# Fitting a minibinder to a helical face of histidyl-tRNA synthetase

How does a small protein hold on to a surface where greasy side chains lie among acidic ones? Covering hydrophobic groups releases ordered water, but burying a carboxylate without a partner is costly. This site on a bacterial histidyl-tRNA synthetase presents both kinds of group on a mostly helical surface, and the binder is a helical minibinder of 78 residues.

Target sequence: MKYKRLPKEELNNLEKEFIEFLVINGISAEDWIKIKDEEHETAEDLIDQFSDVVWEGVLRKTNYLVKLENQIAYYFKCDPDDIHLIRVTEVNGKAIQEVASKKYIKVRETEIFEMIENGCEISDSNSYEMLSQ

Starting binder: MIDESSFSPELRRYVRELIRMLRSGGLRRDHPAYRRVIRAIKRELRRAGYSRVEIYRYLMELVRIYGSDEKEEFLRAF

In silico complex, binder last:
């Protein structure tokens, strides 16, 4: 498994997509009932495979991340080859803005996933692009 | 993201065959021809440089458009 299993609530929200995934993998409705009820390990593997497809799609569409810690805000722009940071720190009532950039060390989607696992949240472009002006 | 206008004649043939199978309403997913057609499409799209997620999204869209009878069977099972 490349990423992680989707929570049950997310899987319920993606029921139609999961059905499409089962059809692609040659699994009929009758097959799925039997697998779900009698072959729990196989059912878990299918859910894990589906979860990785969903995560990959989310990660490939992710262009901005944010992480908020105490008095430090991290705003990331996730370009194809580089990730850019604007860090905003409050010191003595003054906002200090620092910038940095780096190339991805791992596959881009893997690095974005790890950042989310470490407390980053997916964001829109608004905060980063406002601060970069 | 998948550009159908760039498909090879062989890939287009496999896609048309898959669509025909989905439209039949009695899709036999255990049928060897179905499994071979799916595998062939995946292989050709990988060779064209598409990612796993792009390929699955494309195939899932084909099922969404052409596979209504299969989806109804699943809805009764859920």
């Amino acid at each position: 498994m490349k990423y992680k299993r989707l929570p049950k609530e997310e899987l319920n929200n993606l029921e139609k997509e999961f059905i499409e995934f089962l059809v692609i993998n040659g699994i009929s409705a009758e097959d799925w009932i039997k697998i779900k009820d009698e072959e729990h390990e196989t059912a878990e593997d299918l859910i894990d495979q589906f979860s990785d497809v969903v995560w990959e799609g989310v990660l490939r569409k992710t262009n901005y991340l944010v992480k908020l810690e105490n008095q430090i805000a991290y705003y990331f722009k996730c370009d194809p080859d580089d990730i850019h940071l604007i860090r905003v720190t409050e010191v003595n009532g003054k906002a200090i803005q620092e910038v940095a950039s780096k190339k991805y060390i791992k596959v881009r989607e893997t690095e974005i996933f790890e950042m989310i696992e470490n407390g980053c949240e997916i964001s829109d472009s608004n905060s980063y692009e406002m601060l970069s002006q | 993201m998948i550009d159908e206008s760039s498909f090879s004649p062989e890939l287009r043939r496999y896609v048309r065959e898959l669509i025909r199978m989905l439209r039949s309403g009695g899709l036999r997913r255990d049928h060897p021809a179905y499994r071979r057609v799916i595998r062939a499409i995946k292989r050709e799209l990988r060779r064209a440089g598409y990612s796993r997620v792009e390929i699955y999204r494309y195939l899932m869209e084909l099922v969404r458009i052409y596979g209504s009878d299969e989806k109804e069977e699943f809805l009764r099972a859920f």

All structures and binding outcomes here come from computational prediction, and none is measured in an assay. Each variant is built on the current lead, initially the starting binder, and compared with it. Changes always refer to the binder, and target residues are labelled as such.

## The binder's C-terminal end and the central patch

The first variant carries F78D, and its predicted binding is far weaker than that of the current lead. F78, the binder's last residue, rests against target E15, I19 and W32. With aspartate there, the model finds no reliable placement for the binder. A carboxylate is probably unwelcome beside an acidic side chain and a hydrophobic patch. The starting binder remains the lead.

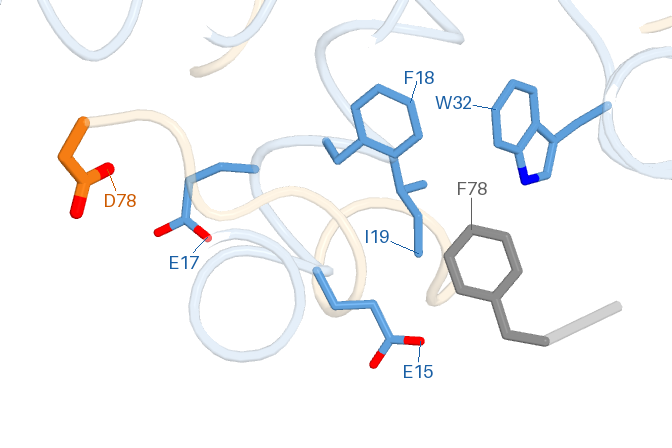
F78D overlaid on the earlier pose near target E15, I19 and W32, with the old side chain gray, the new one orange and target residues blue. The close-ups each come from a single predicted structure, whose polar contacts are dashed; a bond that most other predictions lack is treated as absent in the text.

Following F78Y, predicted binding is essentially unaltered. Tyrosine keeps the ring and adds a hydroxyl, but it makes none of the phenylalanine's contacts consistently. Those contacts therefore look dispensable, which suggests that aspartate does harm beyond merely removing them. The lead keeps F78.

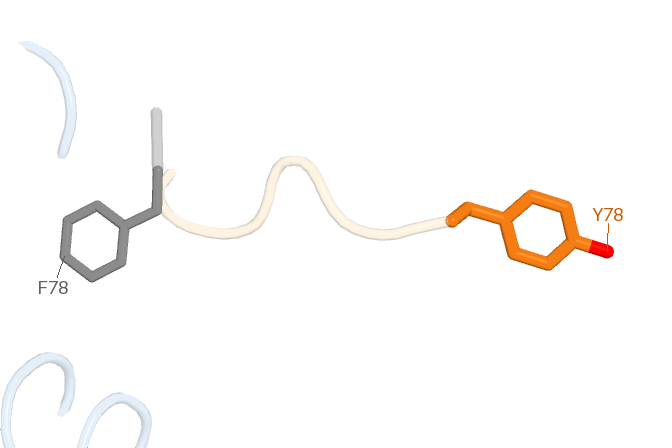
F78Y with the old binder overlaid on the new pose, where no target residue is near enough to draw.

Pairing G26D with V63I brings a steep decline in predicted affinity. Binder G26 is a loop residue with no persistent target contact, while V63, in helix 3, sits against target E20, V23 and I24. The variant has no dependable pose. Aspartate could restrict a loop that needs glycine's flexibility, or isoleucine could crowd the interface, and this pair cannot separate the two. Both are dropped.

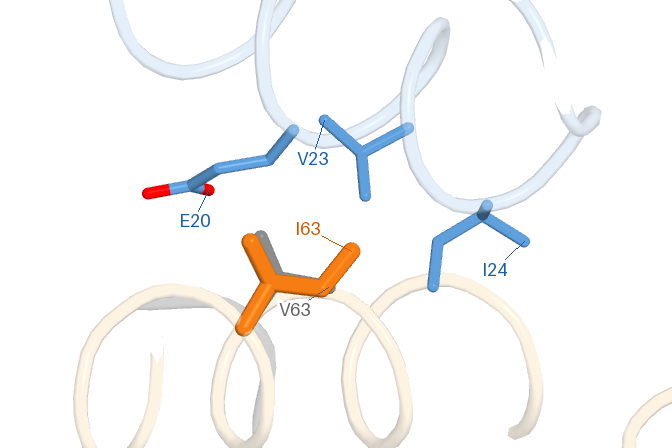
V63I overlaid on the earlier pose beside target E20, V23 and I24.

With L75K, the modelled complex strengthens. L75, late in helix 3, only grazes target I19, and the lysine has no lasting contact at all. The gains appear elsewhere: binder L27 settles onto target V23 and G26, and the backbone of binder A77 hydrogen-bonds to target K36. Lysine may suit a largely exposed position near an acidic target, though the contacts do not show how it produces these gains. This variant becomes the current lead.

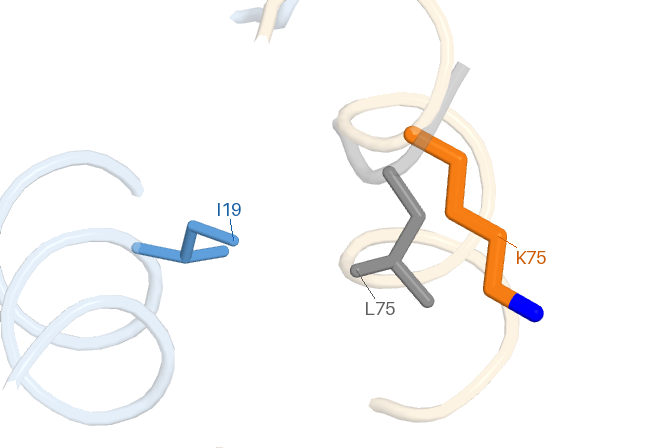
L75K and the nearby target I19.

Versus the current lead, Y34F with F78L is predicted to bind about equally well. In helix 2, Y34 hydrogen-bonds to the backbone of target V23 and touches target G26; phenylalanine lacks the hydroxyl and simply leans on V23. L78 keeps target E15 and I19 but loses the ring's contacts with target F18 and W32. Meanwhile binder H31 gains a hydrogen bond, and binder R35 a salt bridge, to target D31. Gains and losses may cancel, and neither change is kept.

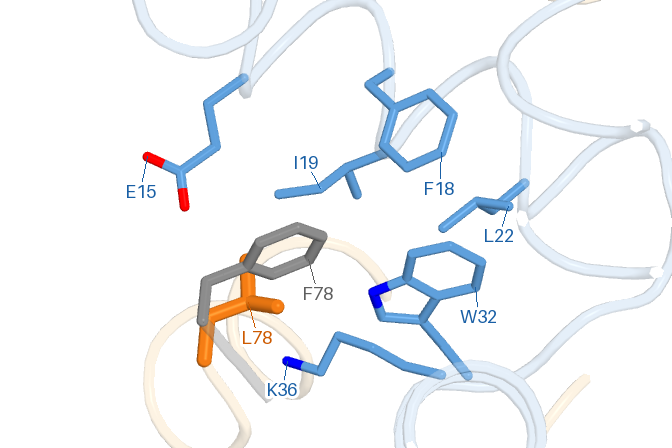
F78L among target E15, F18, I19 and W32.

## Helices 2 and 3 around target I24

Binding after I38V is computed to be about the same. I38, in helix 2, just brushes target I24, and the smaller valine does likewise. Trimming a side chain that contributes so little packing apparently costs little. The lead is unchanged.

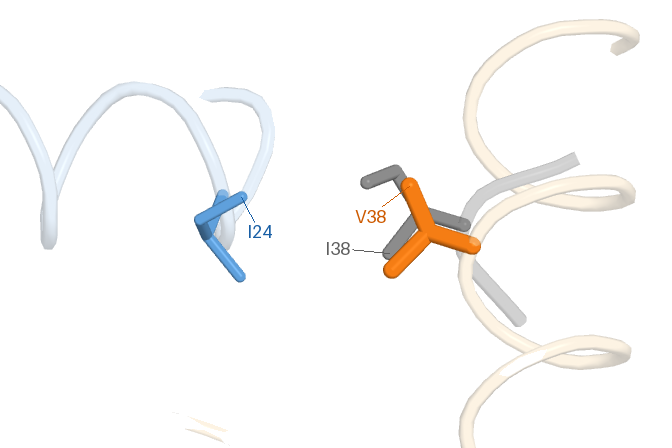
I38V next to target I24.

The next variant carries R52Q, and its predicted binding is on par with the lead's. R52, in helix 3, makes only glancing contact with target Q49, and glutamine makes no regular contact. This positive charge seems to matter little to the interface, and the lead retains its arginine.

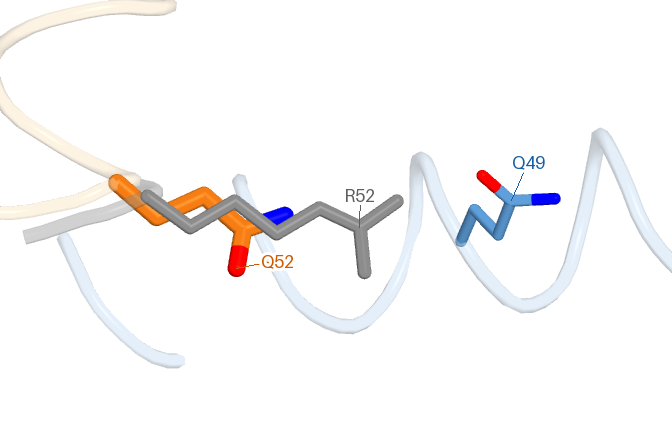
R52Q near target Q49.

Following L59F and F78Q together, predicted binding is greatly reduced. L59, in helix 3, lies against target I24, and F78 covers target E15, F18, I19 and W32. No trustworthy pose emerges for the variant. A rigid ring may not fit where leucine does, and a polar amide is a poor match for the patch under F78, but either change could be responsible. Neither is carried forward.

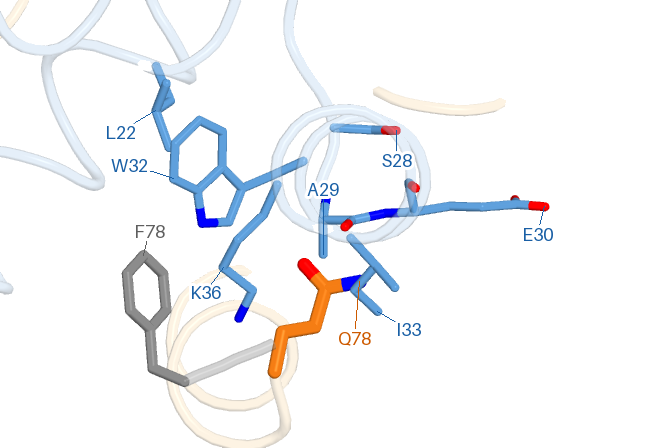
F78Q overlaid on the earlier pose, with target L22, W32, I33 and K36 among the residues drawn.

Combining L59Y with M60I gives a large fall in predicted affinity. Beside the contact between L59 and target I24, M60 stretches across target E17, E20, F21 and I24. Again the binder cannot be placed with confidence. Methionine is long and pliable, whereas isoleucine branches close to the backbone and may not follow the same surface. The tyrosine's bulk is an equally plausible cause. The lead stands.

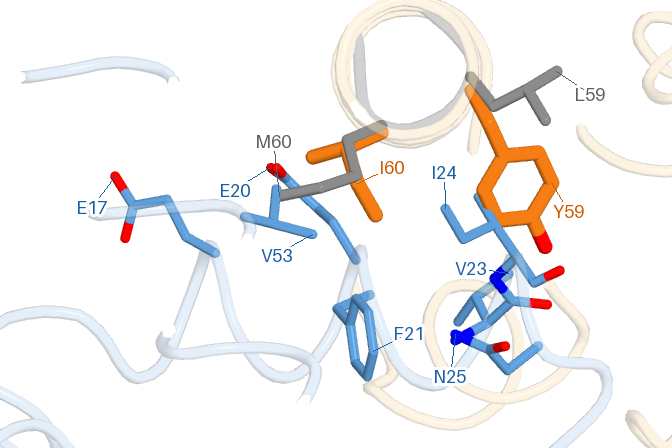
L59Y and M60I overlaid on the earlier pose near target E17, E20, F21 and I24.

With V63I and R76F, the modelled complex weakens sharply. V63 nestles against target E20 and V23, while R76, near the end of helix 3, has no stable target contact. The variant's pose is unresolved, and it is set aside. Both variants containing V63I fare badly, which casts suspicion on its extra carbon. Each has a second change, however, and R76F puts a greasy ring at a probably exposed position.

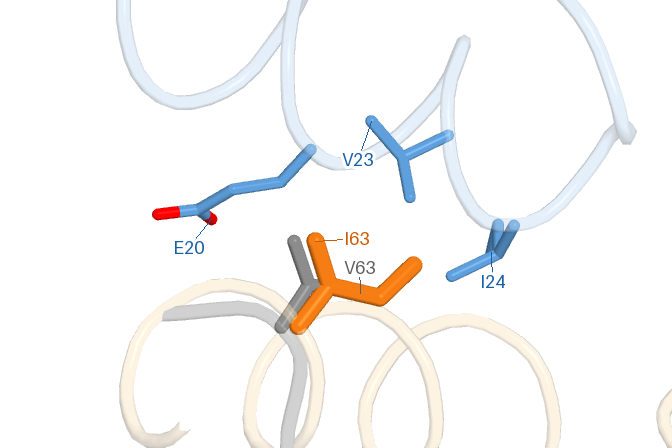
V63I overlaid on the earlier pose against target E20, V23 and I24.

Versus the current lead, L59Y alone is predicted to bind far worse. Leucine's fit against target I24 gives way to a complex with no reliable arrangement. This isolates the change: tyrosine is enough to account for the earlier result with M60I, whose own effect remains unknown. Together with the L59F variant, it suggests too little room for an aromatic ring. L59 stays.

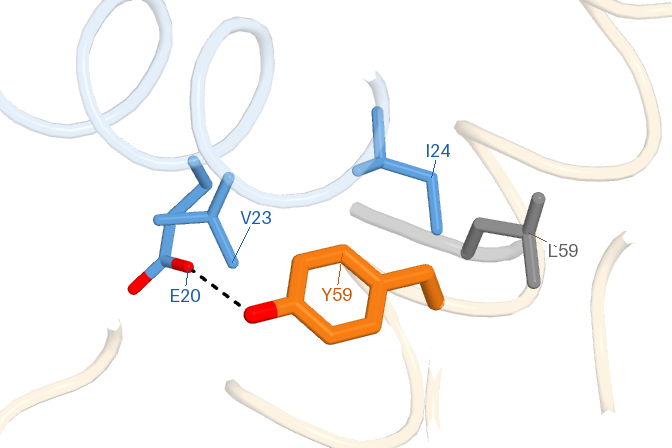
L59Y beside target E20, V23 and I24.

## The far half of helix 3

Binding after E70M and F74Q is computed to be much weaker. E70 only skims target V23, but F74 sits among target I19, L22, V23, S28 and A29. Neither replacement holds a contact, and the binder shifts. Binder L27 leaves target V23 and G26, and binder H31 loses its hydrogen bond to the target G26 backbone, although binder R29 now touches that glycine. Removing the ring from a largely hydrophobic hollow is the likelier cause, but it is not tested alone. Both changes are discarded.

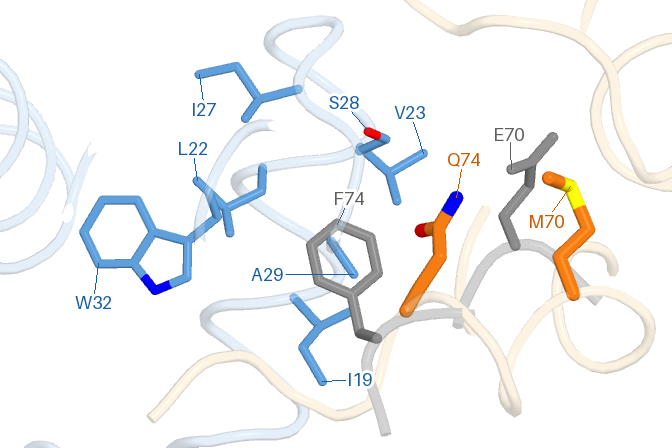
F74Q and E70M with target I19, L22, V23, S28 and A29.

Next comes the V63R variant, whose predicted binding is far weaker than the lead's. Valine contacts target E20 and V23, so one might expect arginine to pair with the glutamate. Instead, no credible pose is found. As the V63I variants hint, the space may suit only a small side chain, whatever charge lies nearby. V63 stays.

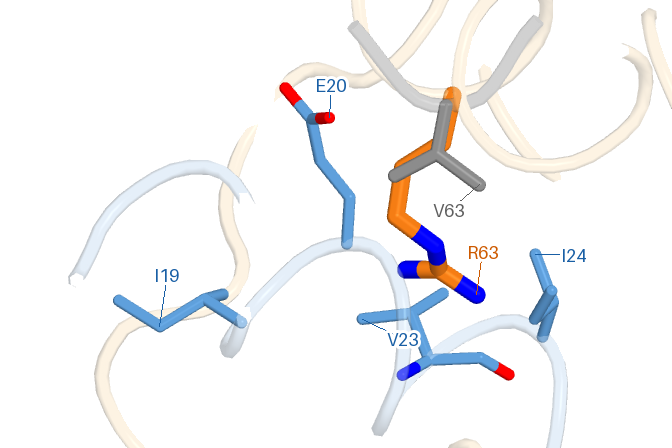
V63R overlaid on the earlier pose near target I19, E20, V23 and I24.

Following E73I, predicted binding is greatly reduced. Glutamate and isoleucine both make only marginal contact with target A29, so the local contacts do not explain the drop. Farther away, binder L27 loses target V23 and G26, and binder H31 loses its hydrogen bond to the target G26 backbone. An indirect effect on the binder's shape or seating is possible. The lead keeps E73.

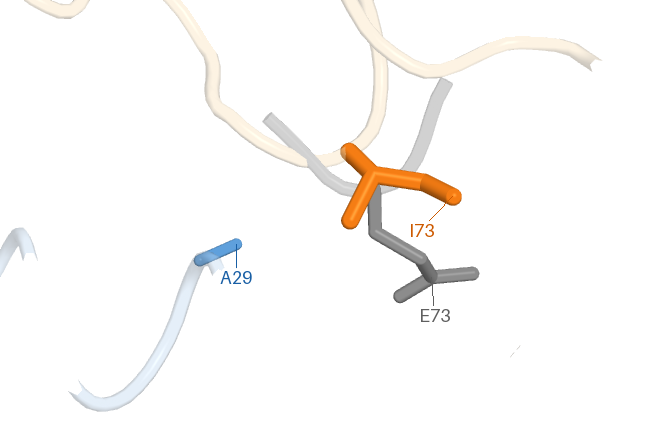
E73I near target A29.

## Helix 2 and the start of helix 3

Pairing I38L with R57M brings an improvement in predicted affinity. Where isoleucine only brushes target I24, leucine makes proper contact. R57 lies on target G57, close to the like charge of target K61, whereas neutral methionine rests on target E56. Closer packing and relief of repulsion could each help.

The binder's loop also trades partners. Its R28 forms a salt bridge with target E30, its R29 touches target V23, and its D30 hydrogen-bonds to target S28. The L27 contacts and the H31 bond to target G26 disappear, as they do with E73I, so their loss alone cannot decide an outcome. Both changes enter the current lead.

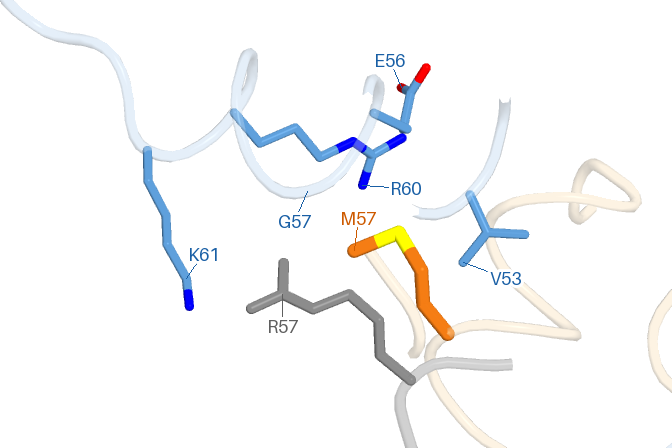
R57M among target V53, E56, G57, R60 and K61.

With V53Y and Y56N, the modelled complex strengthens. Binder V53 touches target V53 and E56, and tyrosine extends that reach to target G57 and R60. Binder Y56 lies on target F21, I24 and V53 and hydrogen-bonds to target N25 and Q49; asparagine retains only the I24 contact. Binder L27 returns to target V23 and G26 and adds target I27, while the new contacts of binder R28, R29 and D30 are lost. Moving the ring one helical turn may seat the binder better, but neither change can be credited separately. This variant becomes the current lead.

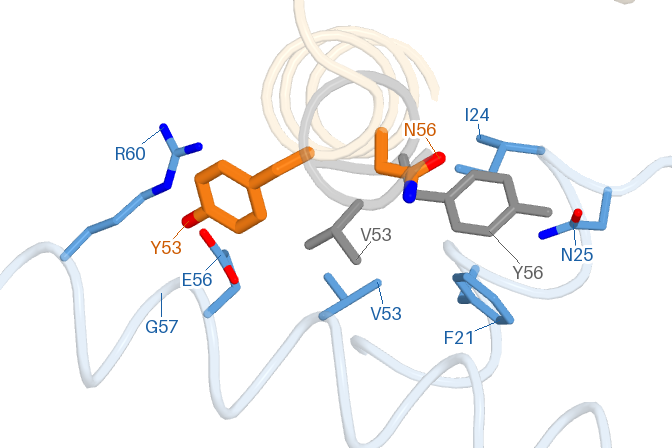
V53Y and Y56N with target F21, I24, N25, V53, E56, G57 and R60.

Versus the current lead, Y34F with K42R is predicted to bind about equally well. F34 again exchanges tyrosine's hydrogen bond to the target V23 backbone for simple packing. In helix 2, arginine preserves K42's hydrogen bond to the target I24 backbone. Binder E70 gains contact with target V23, and binder L27 loses its contacts. Both Y34F variants suggest that the hydroxyl is expendable. Neither change is adopted.

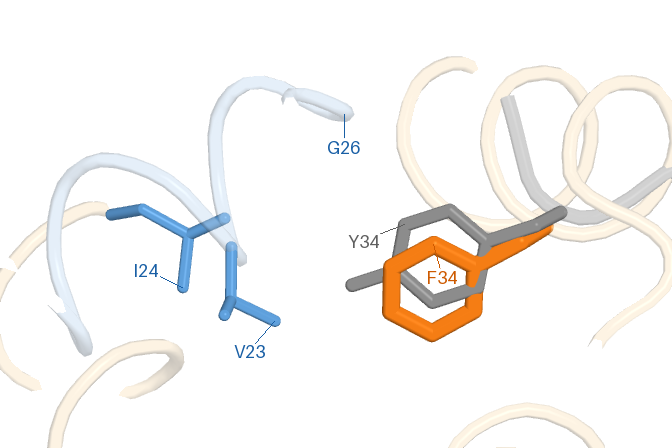
Y34F beside target V23, I24 and G26.

## What the target asks of a binder

The best design overall carries I38L, V53Y, Y56N, R57M and L75K. It is predicted to bind far better than the starting binder, with a confidently modelled interface.

Final binder: MIDESSFSPELRRYVRELIRMLRSGGLRRDHPAYRRVLRAIKRELRRAGYSRYEINMYLMELVRIYGSDEKEEFKRAF

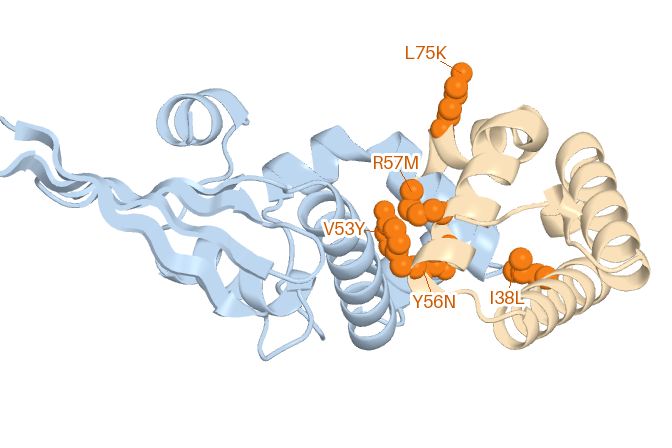
The final complex, with the target pale blue, the binder pale orange and side chains that differ from the start shown as orange spheres.

The predictions favor close hydrophobic cover over target I19, V23 and I24. On the binder, that means leucine at 59, small valine at 63 and probably an aromatic ring at 74, with M60 spanning the neighboring surface. Around this core, binder Y34, R35, H31 and K42 hydrogen-bond to the target backbone, and binder R64 pairs with target E20. Phenylalanine appears acceptable at 34 and arginine at 42, while 78 tolerates phenylalanine, tyrosine or leucine.

The models also favor lysine at binder position 75 and two pairs of changes: leucine at 38 with neutral methionine at 57, and tyrosine at 53 with asparagine at 56. They argue against tyrosine at 59, arginine at 63, isoleucine at 73 and aspartate at 78. Phenylalanine at 59, isoleucine at 63 and glutamine at 74 or 78 also look best avoided, although that evidence comes only from paired changes.